A proline in a loop between two strands marked one end of the binding site on a prefoldin subunit from Digenea. The site ran along those strands and onto the neighboring helices, and a 63-residue minibinder was modelled against it. Every structure here was computed, and each effect reflects a prediction model's rating of the interface, with nothing measured.

Target sequence: MDAIYKRLNSEVEKVQNIQRELQKCLQAHRQLSAQLSENQNVAEDFTHLNQTNTIYKIVGPVLLKQDLEEAKETVKKRIAYITSELKRLDERIKDMEKQQDGCREQITKLQQRLQQEHTKAALKT

Starting binder: GEEFTPLELKIIRALRRKYAAPGFFSEESLRRRLRRVAKEEGGQNAEALLEKMIRNGDPAEFQ

Predicted complex (target, then binder):
């Protein structure tokens, strides 16, 4: 009886901890997805430019002239990085959901054992 | 360089919030984005603000 309650509380705590981490990963995924979209838009804009076009970078409240080929390379690297990070987040989210499902199955089994013990005790009286 | 008005700074902050992470734009692309942000923030004359941002970023304009 006491061991079942202790194990049940442990599994519930695990589910709650995993849920908190899941929410952090989902928020990070949302932010990175928005950044990916904006970088892809910039990369698309670049496909319409040649060396006669002036490129600017926003630095504080001002605009600084930039080299087109350096800007293209920078955006390309950012897209690759963000894409890699989104893939890692997708895998981590999948793993955490699997772990959470395992914990929920254990909680169901422990709750069933508790109900059986309560029913058995009630029938003794 | 020239000082920015409070409204101009509001528009610039909104522009940076939306687009600073990619951070590289052609002049025409910036003009389009700045018009949209300025309209959303209640401003006008995005062209003048763009020119001011370019002037203030030019090393030759700094004494």
């Amino acid at each position: 009886m006491d061991a079942i309650y202790k194990r049940l509380n442990s599994e519930v705590e695990k589910v709650q901890n995993i849920q908190r981490e899941l929410q952090k990963c989902l928020q990070a995924h949302r932010q990175l997805s928005a950044q990916l979209s904006e970088n892809q838009n910039v990369a698309e804009d670049f496909t319409h430019l040649n060396q006669t076009n002036t490129i600017y970078k926003i630095v504080g409240p001002v605009l600084l002239k930039q080299d087109l080929e350096e800007a293209k390379e920078t955006v390309k690297k950012r897209i690759a990085y963000i894409t890699s990070e989104l893939k890692r987040l997708d895998e981590r989210i999948k793993d955490m959901e699997k772990q959470q499902d395992g914990c929920r199955e254990q909680i169901t089994k422990l709750q069933q054992r508790l109900q059986q013990e309560h029913t058995k005790a009630a029938l003794k009286t | 360089g020239e000082e920015f008005t409070p409204l101009e700074l509001k528009i610039i902050r909104a522009l940076r919030r939306k687009y600073a992470a990619p951070g590289f734009f052609s002049e025409e692309s910036l003009r389009r984005r700045l018009r949209r942000v300025a309209k959303e923030e209640g401003g006008q004359n995005a062209e003048a603000l763009l020119e001011k941002m370019i002037r203030n970023g030019d090393p030759a304009e700094f004494q």

In the starting model, a short binder strand holding Phe24 and Phe25 lay along target Tyr56 to Ile58. The binder's first helix met the loop containing that proline, target Pro61, and its third helix rested on target Val62 and Leu63. Each mutant was made from the best binder so far, the parent sequence, and compared with it.

Changing phenylalanine 25 to leucine and leucine 50 to aspartate was predicted to diminish binding. In the binder's strand, Leu25 kept the backbone hydrogen bond to target Tyr56 and the contact with Ile58, but no longer reached Val42. Position 50, in the third helix, only grazed target Leu63 with either side chain. Losing the ring was thus the likelier cause, though neither substitution was tested alone.

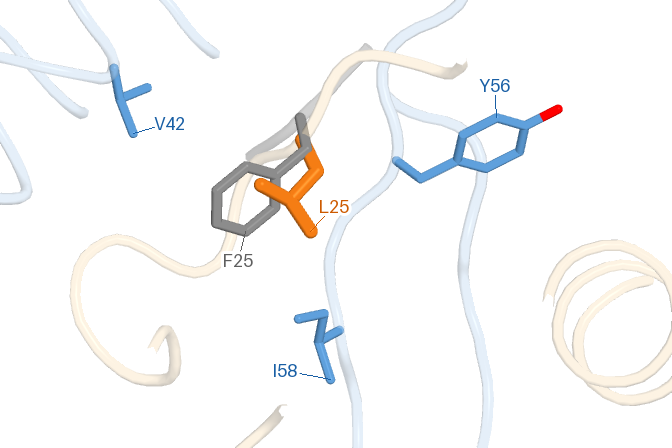
Phenylalanine 25 to leucine, with the old side chain gray, the new one orange, and target Val42, Tyr56 and Ile58 blue. The close-ups each come from a single predicted structure, whose polar contacts are dashed; the text counts only contacts that most of the models share.

Phenylalanine 4 to tyrosine with phenylalanine 25 to tyrosine was computed to be favorable. Both rings kept their packing, and each gained a hydrogen bond: Tyr4, in the binder's opening loop, to the backbone of target Pro61, and Tyr25 to target Glu38. The hydroxyls seemed to find polar partners without sacrificing nonpolar contact. This mutant became the parent sequence.

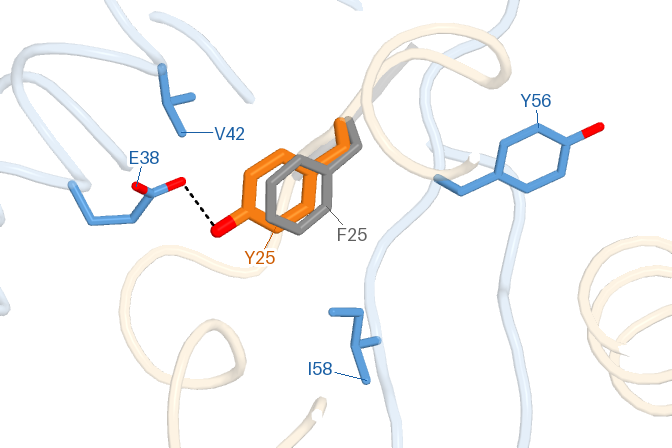
Phenylalanine 25 to tyrosine beside target Glu38, Val42, Tyr56 and Ile58.

A mutant combining arginine 16 to phenylalanine and asparagine 56 to serine was predicted to diminish binding sharply. In the parent sequence, Arg16 of the first helix hydrogen-bonded to the backbone of target Gly60, while Asn56 of the third touched target Val62. A phenyl ring cannot donate such a bond, but the mutant could not be placed reliably, so the cause remained uncertain.

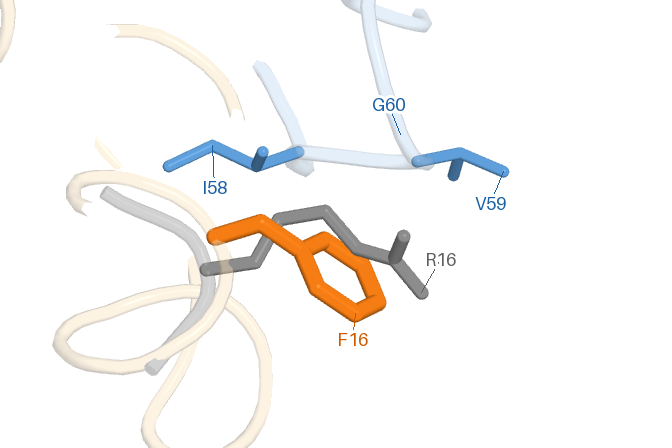
Arginine 16 to phenylalanine near target Ile58, Val59 and Gly60.

Glycine 23 to arginine, in the loop before the binder's strand, was computed to be unfavorable. Glycine had shared a backbone hydrogen bond with target Ile58. Arginine gave that up and formed a salt bridge with target Glu38, which lost its contacts with binder Pro22 and Tyr25. The new charge pair apparently did not repay the interactions it displaced.

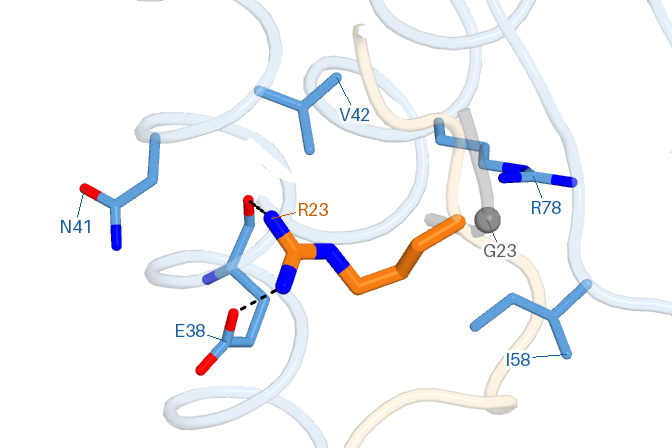
Glycine 23 to arginine among target Glu38, Val42, Ile58 and Arg78.

Methionine 53 to leucine left predicted binding about the same. This third-helix position kept its packing and backbone hydrogen bond with target Leu63 and added contact with Pro61, while binder Ser26 drew away from target Leu49. Either hydrophobic side chain seemed adequate, and methionine stayed.

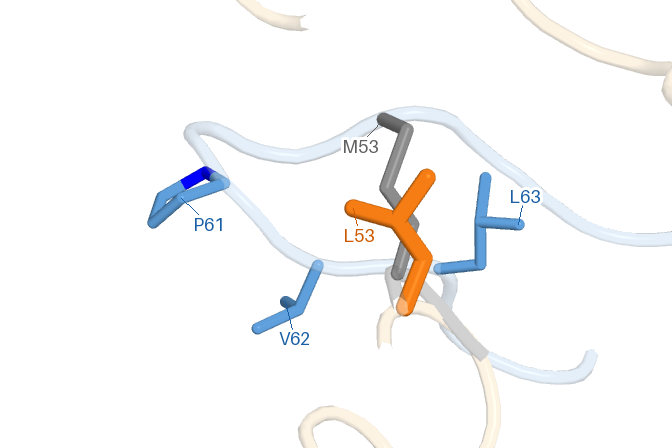
Methionine 53 to leucine beside target Pro61, Val62 and Leu63.

Together, phenylalanine 24 to tryptophan and glycine 57 to glutamine were computed to be strongly unfavorable. Binder Phe24 had nestled among target residues including Phe46, Ile55, Lys57, Ala71 and Thr74, whereas Gly57 in the third helix had only skimmed target Val62 to Leu64. No dependable arrangement emerged for the mutant. Tryptophan may have been too bulky for the pocket, although glutamine could also have contributed.

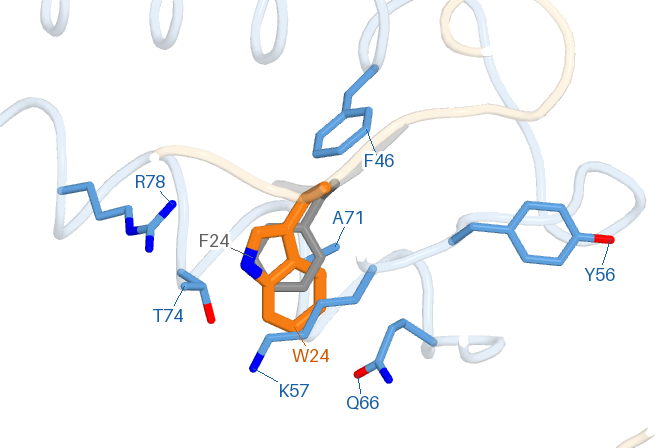
Phenylalanine 24 to tryptophan with target Phe46, Lys57, Gln66, Ala71 and Thr74.

In the first helix, leucine 15 to glycine plus arginine 16 to lysine was predicted to diminish binding greatly. The original residues had contacted target Ile58 and Gly60, respectively, and the mutant's model was too uncertain to show new contacts. Glycine removes a hydrophobic side chain and tends to destabilize helices, and lysine keeps arginine's charge without its reach, so either might have been responsible.

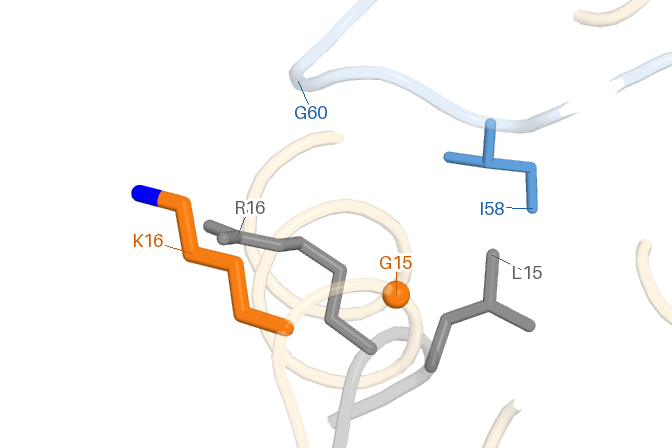
Arginine 16 to lysine and leucine 15 to glycine near target Ile58 and Gly60.

Phenylalanine 24 to methionine with glycine 57 to leucine was computed to be roughly neutral. Met24 retained part of the pocket but lost target Phe46, Ile55 and Val75, while Leu57 gained packing against target Tyr56, Leu63 and Leu64. Elsewhere, hydrogen bonds from the binder's backbone to target Arg78 and Leu63 vanished, and one to Thr54 appeared. Gains and losses may have cancelled, and neither substitution was kept.

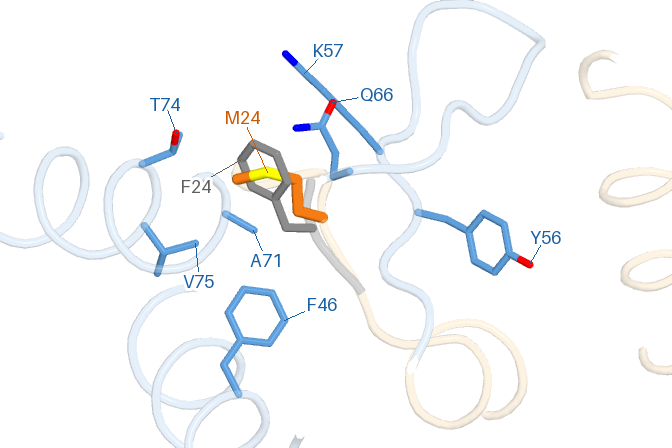
Phenylalanine 24 to methionine among target Phe46, Lys57, Gln66, Ala71 and Thr74.

On its own, phenylalanine 24 to isoleucine was predicted to boost binding. Isoleucine touched less of the pocket, keeping target Phe46, Lys57 and Thr74. Nearby, however, binder Tyr25 gained packing against target Glu38, and binder Glu27 gained a backbone hydrogen bond to target Thr54 and contact with Tyr56. Beta-branched residues suit strands, so isoleucine may have helped this segment settle against the target. It was carried forward.

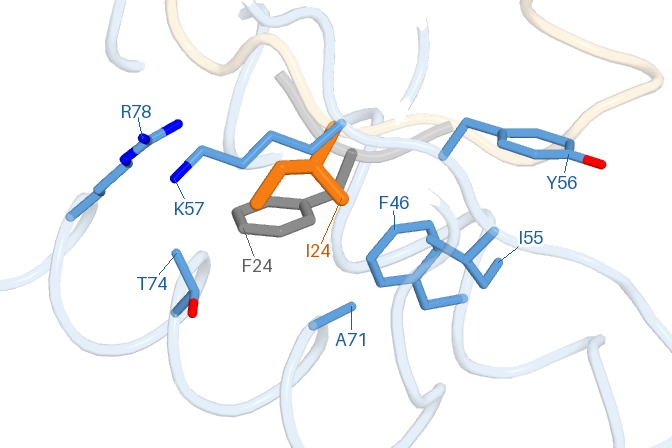
Phenylalanine 24 to isoleucine with target Phe46, Ile55, Lys57 and Thr74.

The pairing of proline 22 to glutamate and tyrosine 25 to serine was computed to be unfavorable. In the binder's loop, Glu22 still touched target Asn39 but lost proline's contacts with Glu38 and Val42 and its backbone hydrogen bond to Arg78. Ser25 held only the backbone bond to target Tyr56. Strand pairing probably needed the support of side-chain packing, though the two losses could not be separated.

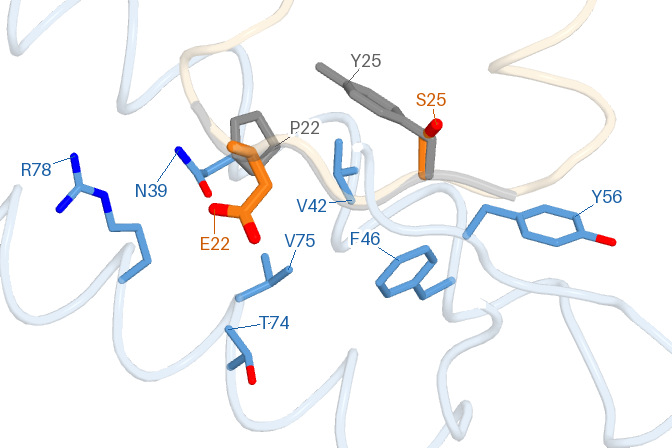
Tyrosine 25 to serine and proline 22 to glutamate near target Asn39, Val42, Tyr56 and Arg78.

In the second helix, glutamate 27 to glycine and leucine 30 to valine made little difference to predicted binding. Gly27 lost contact with target Tyr56 but preserved the backbone hydrogen bond to Thr54. The shorter Val30 still reached target Leu63, though not Ile58. The parent sequence was retained.

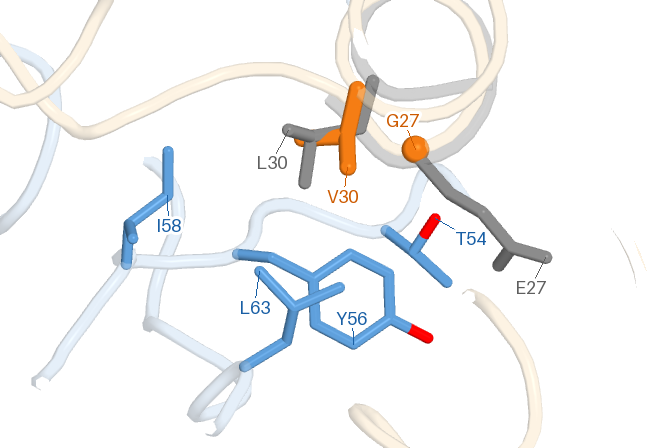
Leucine 30 to valine and glutamate 27 to glycine beside target Thr54, Tyr56, Ile58 and Leu63.

Glutamate 27 to alanine was computed to be essentially neutral and was not adopted. Alanine maintained both the backbone bond to target Thr54 and the packing against Tyr56. Along with the glycine result, this suggested that the position worked mainly through its backbone and needed no charge.

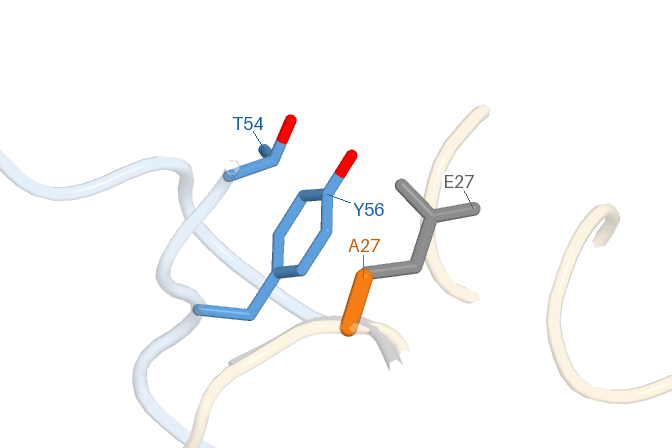
Glutamate 27 to alanine beside target Thr54 and Tyr56.

With tyrosine 4 to phenylalanine and serine 26 to proline, predicted binding hardly moved, and the parent sequence stood. Phe4 still lay against target Pro61, without the hydrogen bond. At the end of the binder's strand, Pro26 packed against target Phe46 and Leu49, which serine had only brushed, but binder Ile24 lost its own contact with Phe46. One hydrophobic contact may simply have replaced another.

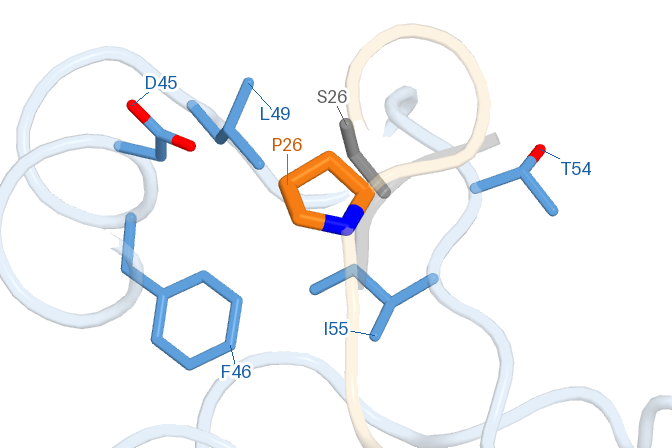
Serine 26 to proline near target Asp45, Phe46, Leu49 and Thr54.

Tyrosine 19 to leucine, in the loop after the first helix, was predicted to boost binding. Tyrosine had scarcely reached target Glu38 and Ile58, whereas leucine packed against Ile58 as binder Leu15 and Tyr25 withdrew from it. Binder Ala20 now met target Glu38, the backbone of Ala21 bonded to target Asn39, and Pro22 exchanged target Asn39 for Thr74. The smaller aliphatic side chain probably let the whole loop sit better, and it entered the parent sequence.

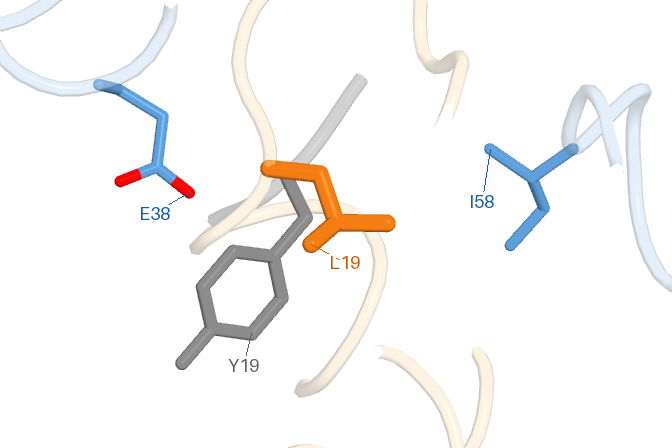
Tyrosine 19 to leucine beside target Glu38 and Ile58.

Alanine 21 to proline with serine 26 to proline had no clear computed effect. In the binder's loop, Pro21 kept the backbone bond to target Asn39 and added contact with Gln35. Pro26 again met target Phe46 and Leu49 while binder Ile24 lost Phe46. The extra packing brought no evident advantage, and neither proline was kept.

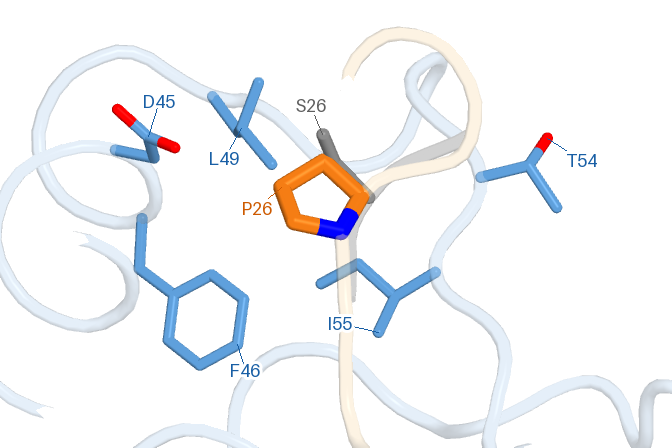
Serine 26 to proline with target Phe46, Leu49, Thr54 and Ile55.

A mutant carrying tyrosine 4 to phenylalanine and alanine 21 to glutamate was computed to be on a par with the parent sequence, which stayed. Phe4 packed against target Pro61 without a hydrogen bond, and Glu21 preserved the backbone bond to target Asn39. The Tyr4 hydroxyl had now seemed dispensable twice, hinting that Tyr25 mattered more in the double tyrosine mutant, though no mutant isolated it.

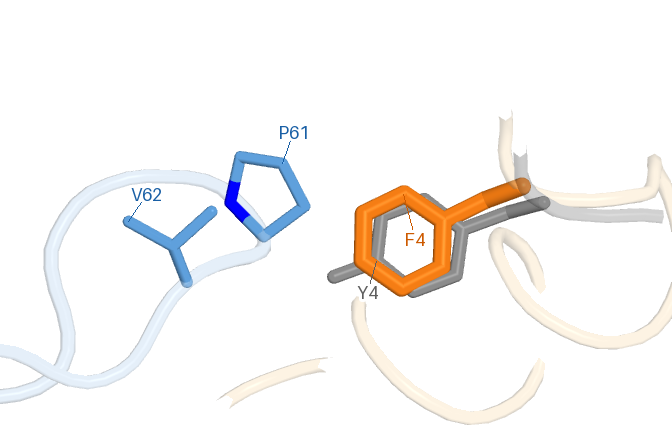
Tyrosine 4 to phenylalanine beside target Pro61 and Val62.

The best design overall combined phenylalanine 4 to tyrosine, tyrosine 19 to leucine, phenylalanine 24 to isoleucine and phenylalanine 25 to tyrosine. Together these were predicted to boost binding greatly over the start, with a confidently modelled interface.

Final binder: GEEYTPLELKIIRALRRKLAAPGIYSEESLRRRLRRVAKEEGGQNAEALLEKMIRNGDPAEFQ

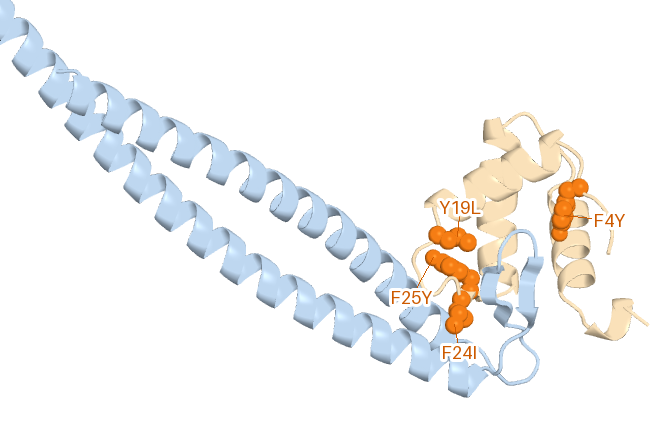
The final complex, with the target pale blue, the binder pale orange and the substituted side chains as orange spheres.

The predictions favored a binder that paired its backbone with target Ile58, Tyr56 and Thr54 through positions 23, 25 and 27. The preferred residues were leucine at 19 against target Ile58, glycine at 23, isoleucine at 24 in the pocket by target Phe46, and tyrosine at 25 to cover target Val42 and bond with Glu38. Binder Pro22 lay against target Thr74 and Arg78. On the flanks, an aromatic ring at 4 met target Pro61, Arg16 met target Gly60, and hydrophobic residues at 30, 53 and 54 gathered around target Leu63. Binder positions 21, 26 and 27 tolerated the alternatives tried.

The predictions argued against arginine at 23 and, on the evidence of paired substitutions only, against removing the ring at 25. The largest predicted losses also came in pairs, making it prudent to avoid replacing Arg16 along with Leu15 or Asn56, or combining tryptophan at 24 with glutamine at 57.